User: The target is a bacterial DUF2185 domain-containing protein.

Target sequence: MEENKLIPFTDAPDTAVITCCHVTDDGAPVLYVSHDEDDGMWQFLCGGEHSEDEARIVSLRYIYELDHSVGLLKDMPCGSYAERESPAEEWIVNG

Starting nanobody: QVQLVESGGGSAQPGGSLRLSCAVSGSGFHVFYLGWFRQAPGKQRELVARILKFLRIINYADSVKGRFTISRDNGWNTVYLQSNSLKPEDSAVYYCNVGVIFPGSTELYDYWGQGTQVTVSS

Predicted starting complex, target first:
């Protein structure tokens, strides 16, 4: 039985999301977030250049626990994306 | 249930073109990647082209770069392969391939079409 922790997103905590190995393995901060228009998938990325083998699929809970500041984007509509230059900067939402 | 239906295969002359299509049907999943593999007699199945949800990255086999173009519709329901400047060595069965994620799981599952024959005359 899965144990649910509350997160600020309306999506369930066990929702699958896309990230990169730099975030999961290398301690890189999340600097780019998209909420995809076509299917509502969330992507939480380091903001650098990527190749296909760097993709990772994790739970939304995992990302939120790694970086609570992504919760500020909980209401970002599908088709939007957000960027910041560092964890100390505010998110800039586009879209 | 995920199902794949390929179309657009057939015969072509060298230098000709074919456009392959694959319809992805079913519900309750997210598409993570969508693309094409091919297999010639006596050879292993090889990647031709694939689009990933991850940053919309497109990956082509070296042997088709500049000649083939992969594309998709906005909803990830159809993938296309525009195959130009065809050569006899492009003759193979072409398979549509999709990777999906079901809600509540982070596991990736592969599905394959039954294949469509492409034959380029020598």
């Amino acid at each position: 039985m899965e144990e649910n922790k509350l997160i600020p997103f309306t999506d369930a905590p066990d929702t699958a999301v896309i990230t990169c190995c730099h975030v999961t393995d290398d301690g890189a901060p999340v600097l780019y977030v998209s909420h995809d228009e076509d299917d509502g998938m969330w992507q939480f990325l380091c903001g650098g250049e990527h190749s296909e083998d760097e993709a990772r699929i994790v739970s939304l809970r995992y990302i939120y626990e790694l970086d609570h500041s992504v919760g500020l984007l909980k209401d970002m509509p599908c088709g939007s994306y957000a960027e910041r230059e560092s964890p100390a900067e505010e998110w800039i939402v586009n879209g | 249930q995920v199902q794949l239906v390929e179309s657009g295969g057939g015969s072509a002359q060298p230098g000709g073109s074919l456009r392959l299509s694959c319809a992805v049907s079913g519900s309750g999943f997210h598409v993570f990647y969508l693309g094409w593999f091919r297999q010639a007699p006596g050879k292993q199945r090889e990647l031709v082209a694939r689009i990933l949800k991850f940053l919309r990255i497109i990956n082509y086999a070296d042997s088709v770069k500049g000649r083939f173009t992969i594309s998709r519709d906005n909803g990830w329901n159809t993938v296309y392969l525009q195959s130009n400047s065809l050569k006899p060595e492009d003759s193979a069965v072409y398979y549509c391939n999709v990777g999906v994620i079901f809600p509540g799981s982070t596991e990736l599952y592969d599905y394959w079409g039954q294949g469509t024959q492409v034959t380029v005359s020598s």

Reply: All structures and binding outcomes here are computed predictions, not measurements.

User: Binder G104, in CDR3, only grazes target D14. Is G104N an upgrade over the starting design?

Reply: No, it's predicted to be a sideways move. N104 rests against target D14 and binder F32 gains target A55, with no evident benefit. The starting design remains the current lead.

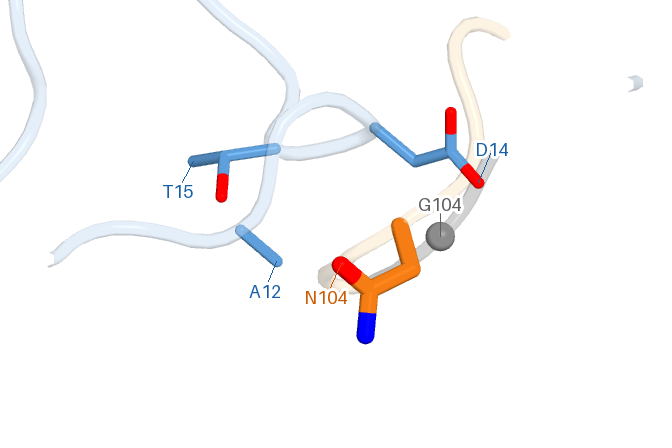
G104N beside target A12, D14 and T15, with the old side chain gray, the new one orange and target residues blue. In every panel, a dashed line is a polar contact in that particular model; the discussion ignores those that don't recur across predictions.

User: What would you expect from G104P at that same glycine?

Reply: Expect roughly unchanged binding. P104 still just brushes target D14. Binder H30 loses target D39 and M41, perhaps offset by binder F32 reaching M41 and binder R72 forming a salt bridge with target D38.

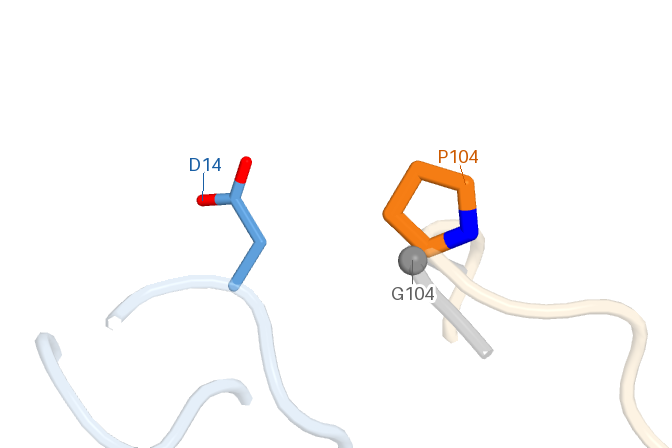
G104P beside target D14.

User: Binder I57, in CDR2, packs against target H50, S51 and E52, while binder I101, in CDR3, meets the target's own I57. How does combining I57H, I101V and G104K compare with the current lead?

Reply: It probably underperforms in predicted binding. V101 keeps target I57 and K104 leans on target D14, but H57 retains only target S51. Losing the packing against target H50 may matter, though no mutation is isolated.

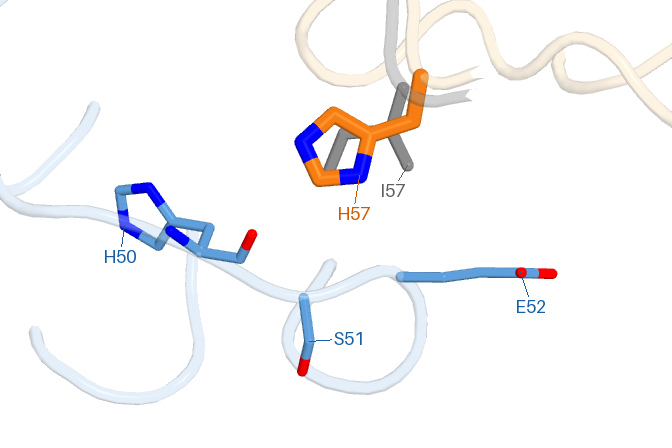
I57H with target H50, S51 and E52.

User: Can I order G104D, next to target D14, without worrying about losing binding?

Reply: Yes, binding is expected to hold steady. D104 hardly touches target D14, while binder P103 gains a backbone hydrogen bond with target A16. Position 104 seems tolerant, and the glycine stays.

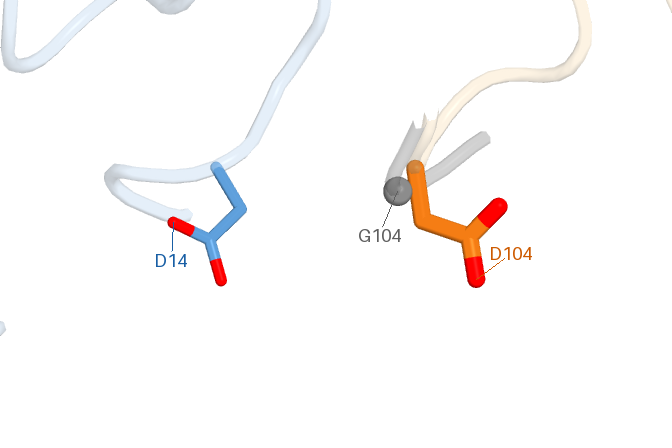
G104D beside target D14.

User: Binder S105, in CDR3, skims target D14 and A16. Is S105P worth synthesizing for tighter binding?

Reply: No, it's predicted to bind worse. P105 brushes only target A16. That small contact change explains little; proline may constrain the loop unfavorably.

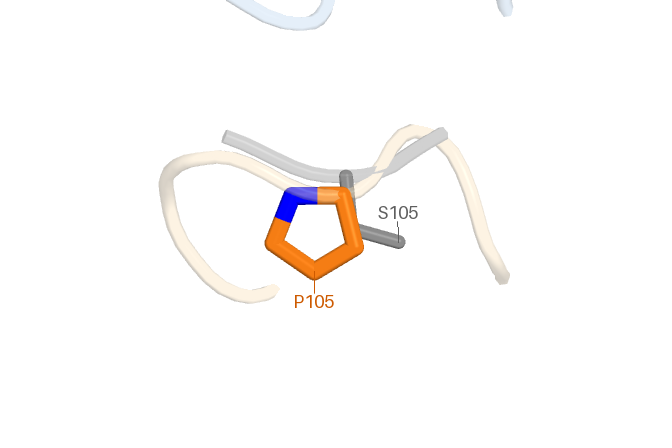
S105P, with no target residue close enough to draw.

User: Binder H30, in CDR1, hydrogen-bonds to target D39 and touches M41. Binder F54, in CDR2, nestles among target I18, C20, L45, H50, E54 and A55, and binder L108, in CDR3, meets target I57. Would H30F, F54I and L108I together mature affinity?

Reply: No, they erode predicted affinity. F30 loses the hydrogen bond, I54 loses target C20 and E54, and I108 keeps its contact. Isoleucine may underfill the largely hydrophobic pocket around position 54, though the effects aren't separable.

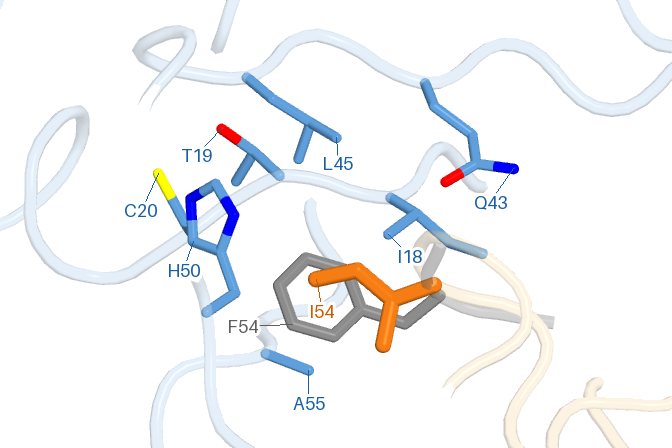
F54I among target I18, T19, C20, Q43, L45, H50 and A55.

User: Binder L55 lies against target L45 and H50, with a backbone hydrogen bond to Q43. Is the CDR2 variant F54L, L55F and I57T an upgrade?

Reply: No, it's a predicted downgrade. L54 loses target I18, C20 and E54. F55 sits against target Y32 and L45 without the Q43 bond, and T57 scarcely reaches target H50. Together they appear to loosen the loop's fit.

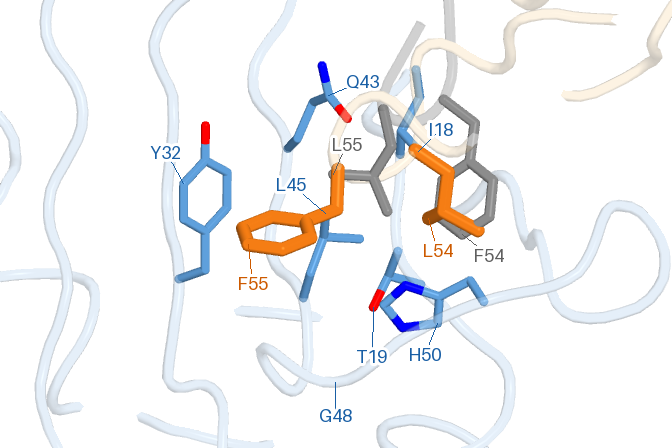
F54L and L55F among target I18, Y32, Q43, L45 and H50.

User: Binder F32, in CDR1, contacts target I18 and I57. In CDR2, R50 forms a salt bridge with target E52, and R56 with target D36 and D38. What would you expect from F32W, R50G and R56N?

Reply: Expect weaker binding, likely. W32 adds target A55, but G50 and N56 make no lasting contact, and binder K53 loses target I18 and its backbone bond to Q43. Removing positive charges facing an acidic surface plausibly hurts.

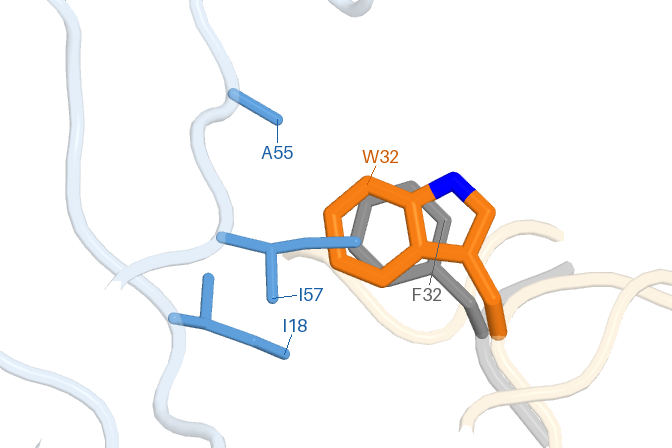
F32W with target I18, A55 and I57.

User: Binder V31, in CDR1, has no stable contact, and T106, in CDR3, touches target I57 and V58. Evaluate V31P, I57L and T106Y together against the current lead.

Reply: This variant is predicted to outperform it and becomes the current lead. Y106 hydrogen-bonds to the target's D14 backbone and spreads across A16, I57, V58 and S59. L57 keeps target H50 and S51, P31 grazes target D39, and binder K53 loses target D36. Tyrosine's reach and hydroxyl may explain the gain, but the credit is shared.

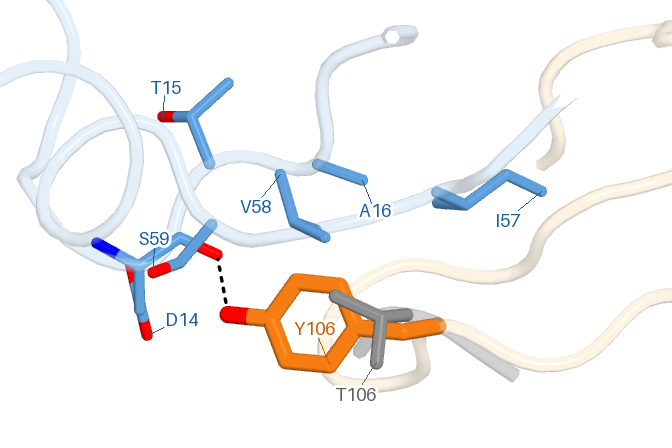
T106Y with target D14, T15, A16, I57, V58 and S59.

User: Binder L57 now rests on target H50 and S51. Can I order L57E without losing binding?

Reply: No, predicted binding drops. E57 only brushes target H50, binder L55 loses its bond to target Q43, and binder F32 and L108 leave target I57. Glutamate may pack poorly here and be repelled by target E52.

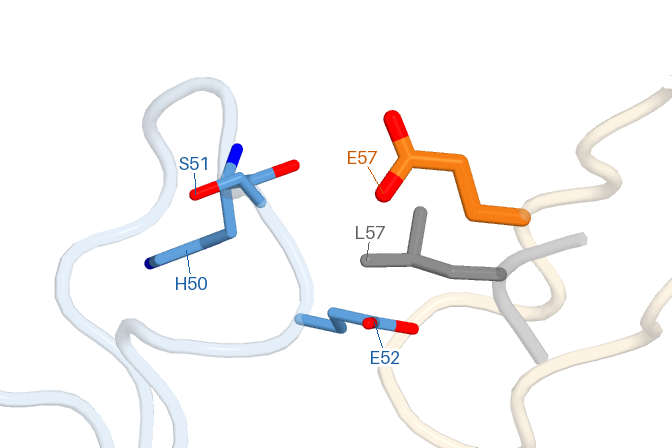
L57E with target H50, S51 and E52.

User: Binder F32 currently touches target I18, A55 and I57. Is F32L worth synthesizing for tighter binding?

Reply: Probably not; predicted binding looks unchanged, so F32 stays. L32 keeps only target I57, which binder L108 loses. Binder K53 regains its salt bridge with target D36, possibly compensating.

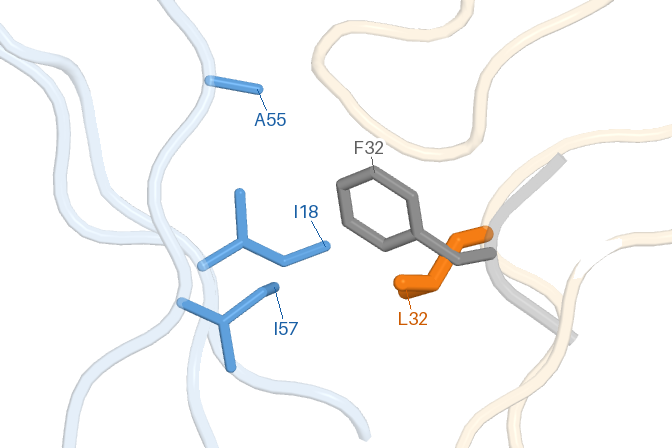
F32L with target I18, A55 and I57.

User: Binder H30 now only skims target D39. Would H30N count as affinity-maturing?

Reply: Yes, it matures predicted affinity and joins the current lead. N30 has no stable contact, so the benefit may be indirect. Binder R56 gains packing with target D36 and a salt bridge with D39, although binder K53 loses target I18 and M41.

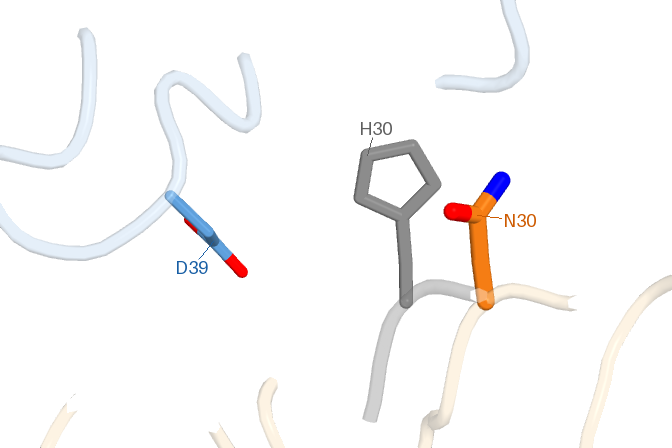
H30N beside target D39.

User: Binder L55 still contacts target Q43, L45 and H50. Is L55D an upgrade?

Reply: Yes, it's a predicted upgrade, and it carries forward. D55 keeps those contacts and adds a hydrogen bond to target H50, a plausible source of the gain. Binder N30 also bonds to target D39 and touches M41, while binder R56 loses its salt bridges with target D36 and D38.

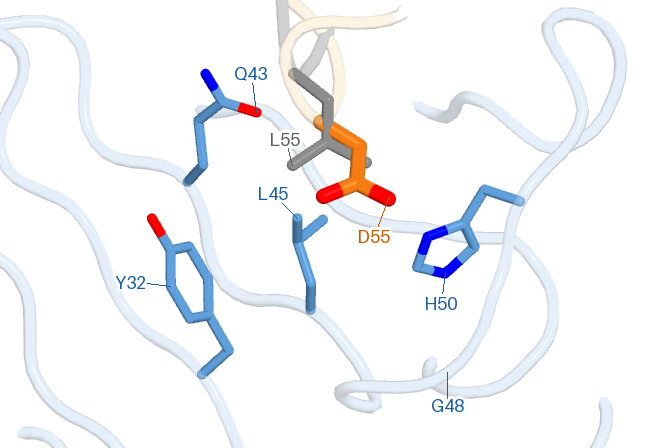
L55D with target Y32, Q43, L45, G48 and H50.

User: In CDR3, F102 has no lasting contact, S105 grazes target A16, and L108 rests on target I57. What would you expect from F102Y, S105T and L108Y?

Reply: Expect stronger binding, probably; all three enter the current lead. Y102 still lacks a stable contact, T105 skims target A16 and I57, and Y108 merely brushes target I57. These contacts don't explain the improvement.

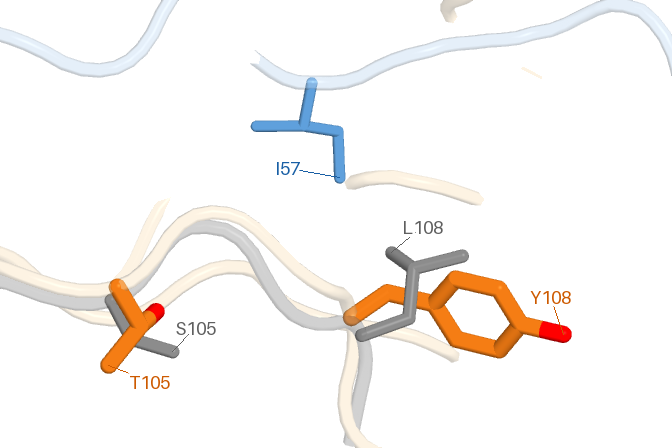
S105T and L108Y beside target I57.

User: Binder P31 grazes target D38 and D39, binder L52 in CDR2 leans on target E52, and binder Y108 skims target I57. Evaluate P31E, L52N and Y108G together.

Reply: They are predicted to underperform the current lead by far. The binder can't be placed reliably, so its new contacts are unknown. Charge repulsion at E31, lost packing at N52 or a floppier CDR3 could contribute.

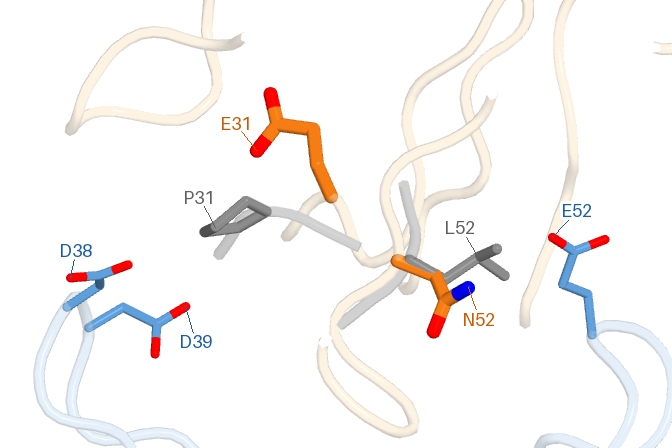
L52N and P31E with target D38, D39 and E52.

User: Binder D55 hydrogen-bonds to target H50, whereas binder P31 and Y108 make only glancing contacts. Can I order P31T, D55Y and Y108F together without losing binding?

Reply: No, predicted binding drops sharply. Y55 keeps its packing and the backbone bond to target Q43 but loses the H50 bond. T31 has no stable contact, and F108 meets target A55 and I57. The missing bond may contribute, though it may not explain so large a fall.

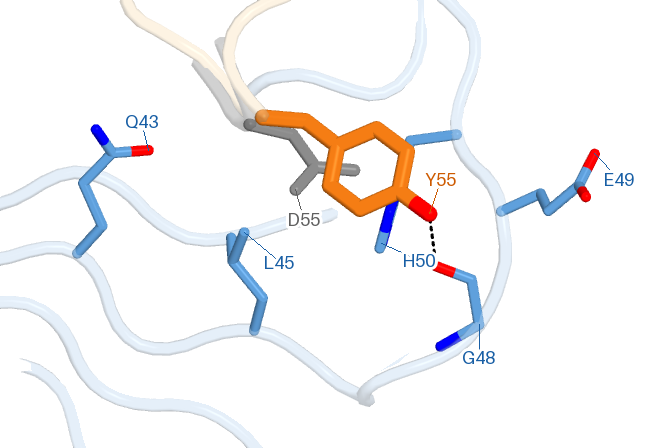
D55Y with target Q43, L45, G48, E49 and H50.

User: Binder F54 fills its pocket, binder I101 touches target I57, and binder Y106 bonds to target D14. Is a variant with F54I, I101V and Y106V worth synthesizing?

Reply: No, it's predicted to bind far worse. I54 loses target I18, C20 and E54, and V106 loses target D14 and A16, although V101 picks up A16. Binder D55 also loses target Q43 and L45. Shrinking both aromatics probably leaves both patches poorly covered.

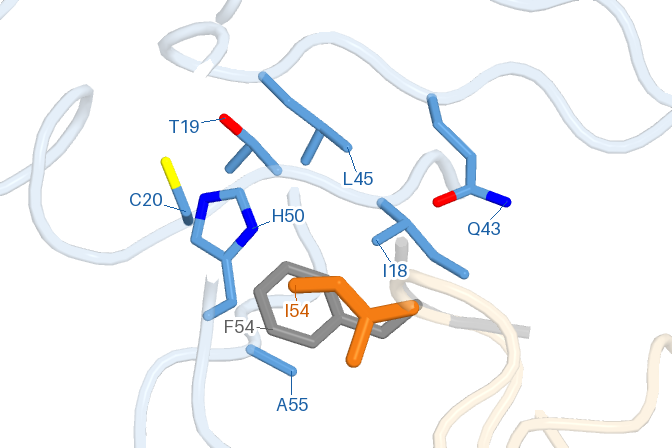
F54I among target I18, T19, C20, Q43, L45, H50 and A55.

User: Binder I101 rests on target I57, which binder T105 and Y108 only graze. Would I101L, T105I and Y108K mature affinity?

Reply: No, they severely erode predicted affinity. No trustworthy bound arrangement emerges, so contacts can't explain it. The mutations might disturb the shape of CDR3.

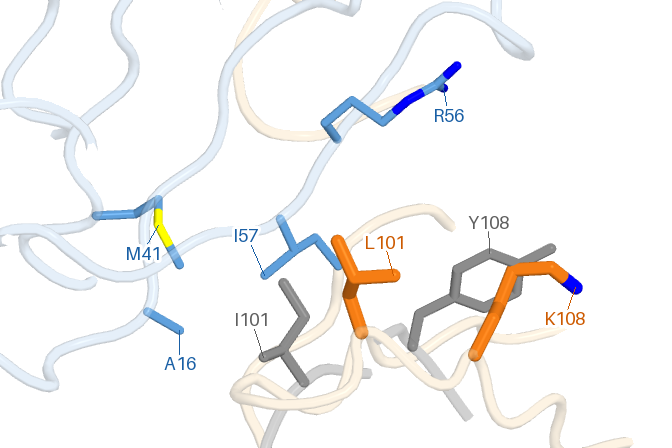
Y108K and I101L laid onto the earlier design's pose, with target A16, M41, R56 and I57.

User: Which design is best overall, and what does this target want?

Reply: The current lead, carrying H30N, V31P, L55D, I57L, F102Y, S105T, T106Y and L108Y, is predicted to bind far better than the start, with a confidently modeled interface.

Final sequence: QVQLVESGGGSAQPGGSLRLSCAVSGSGFNPFYLGWFRQAPGKQRELVARILKFDRLINYADSVKGRFTISRDNGWNTVYLQSNSLKPEDSAVYYCNVGVIYPGTYEYYDYWGQGTQVTVSS

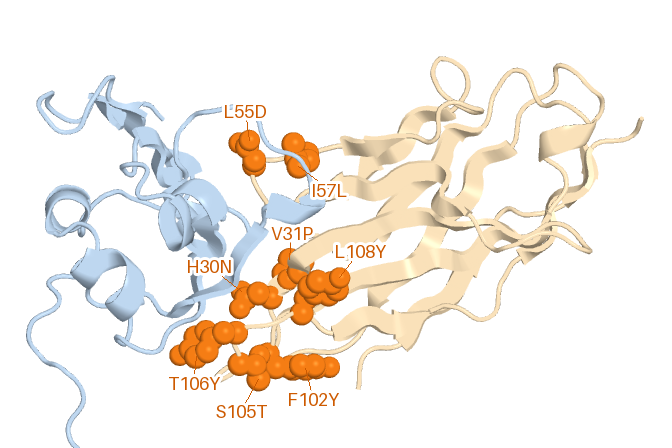
The final complex, with the target pale blue, the binder pale orange and side chains that differ from the start as orange spheres.

The predictions favor two aromatic anchors on the binder: F54 in the pocket lined by target I18, L45 and A55, and Y106 across target A16 and I57 to S59. Beside target H50, they favor a hydrogen-bonding aspartate at binder position 55 and an aliphatic leucine or isoleucine at 57.

The target's acidic residues appear to suit basic and polar partners. Binder K53 pairs with target D36, D38 and D39, binder R50 and N59 with target E52, and binder N30 with target D39.

The predictions disfavor proline at binder position 105 and glutamate at 57. Judging only from combined mutations, they also discourage shrinking the anchors, removing the CDR2 arginines, placing aromatics at 55, or putting glycine or lysine at 108.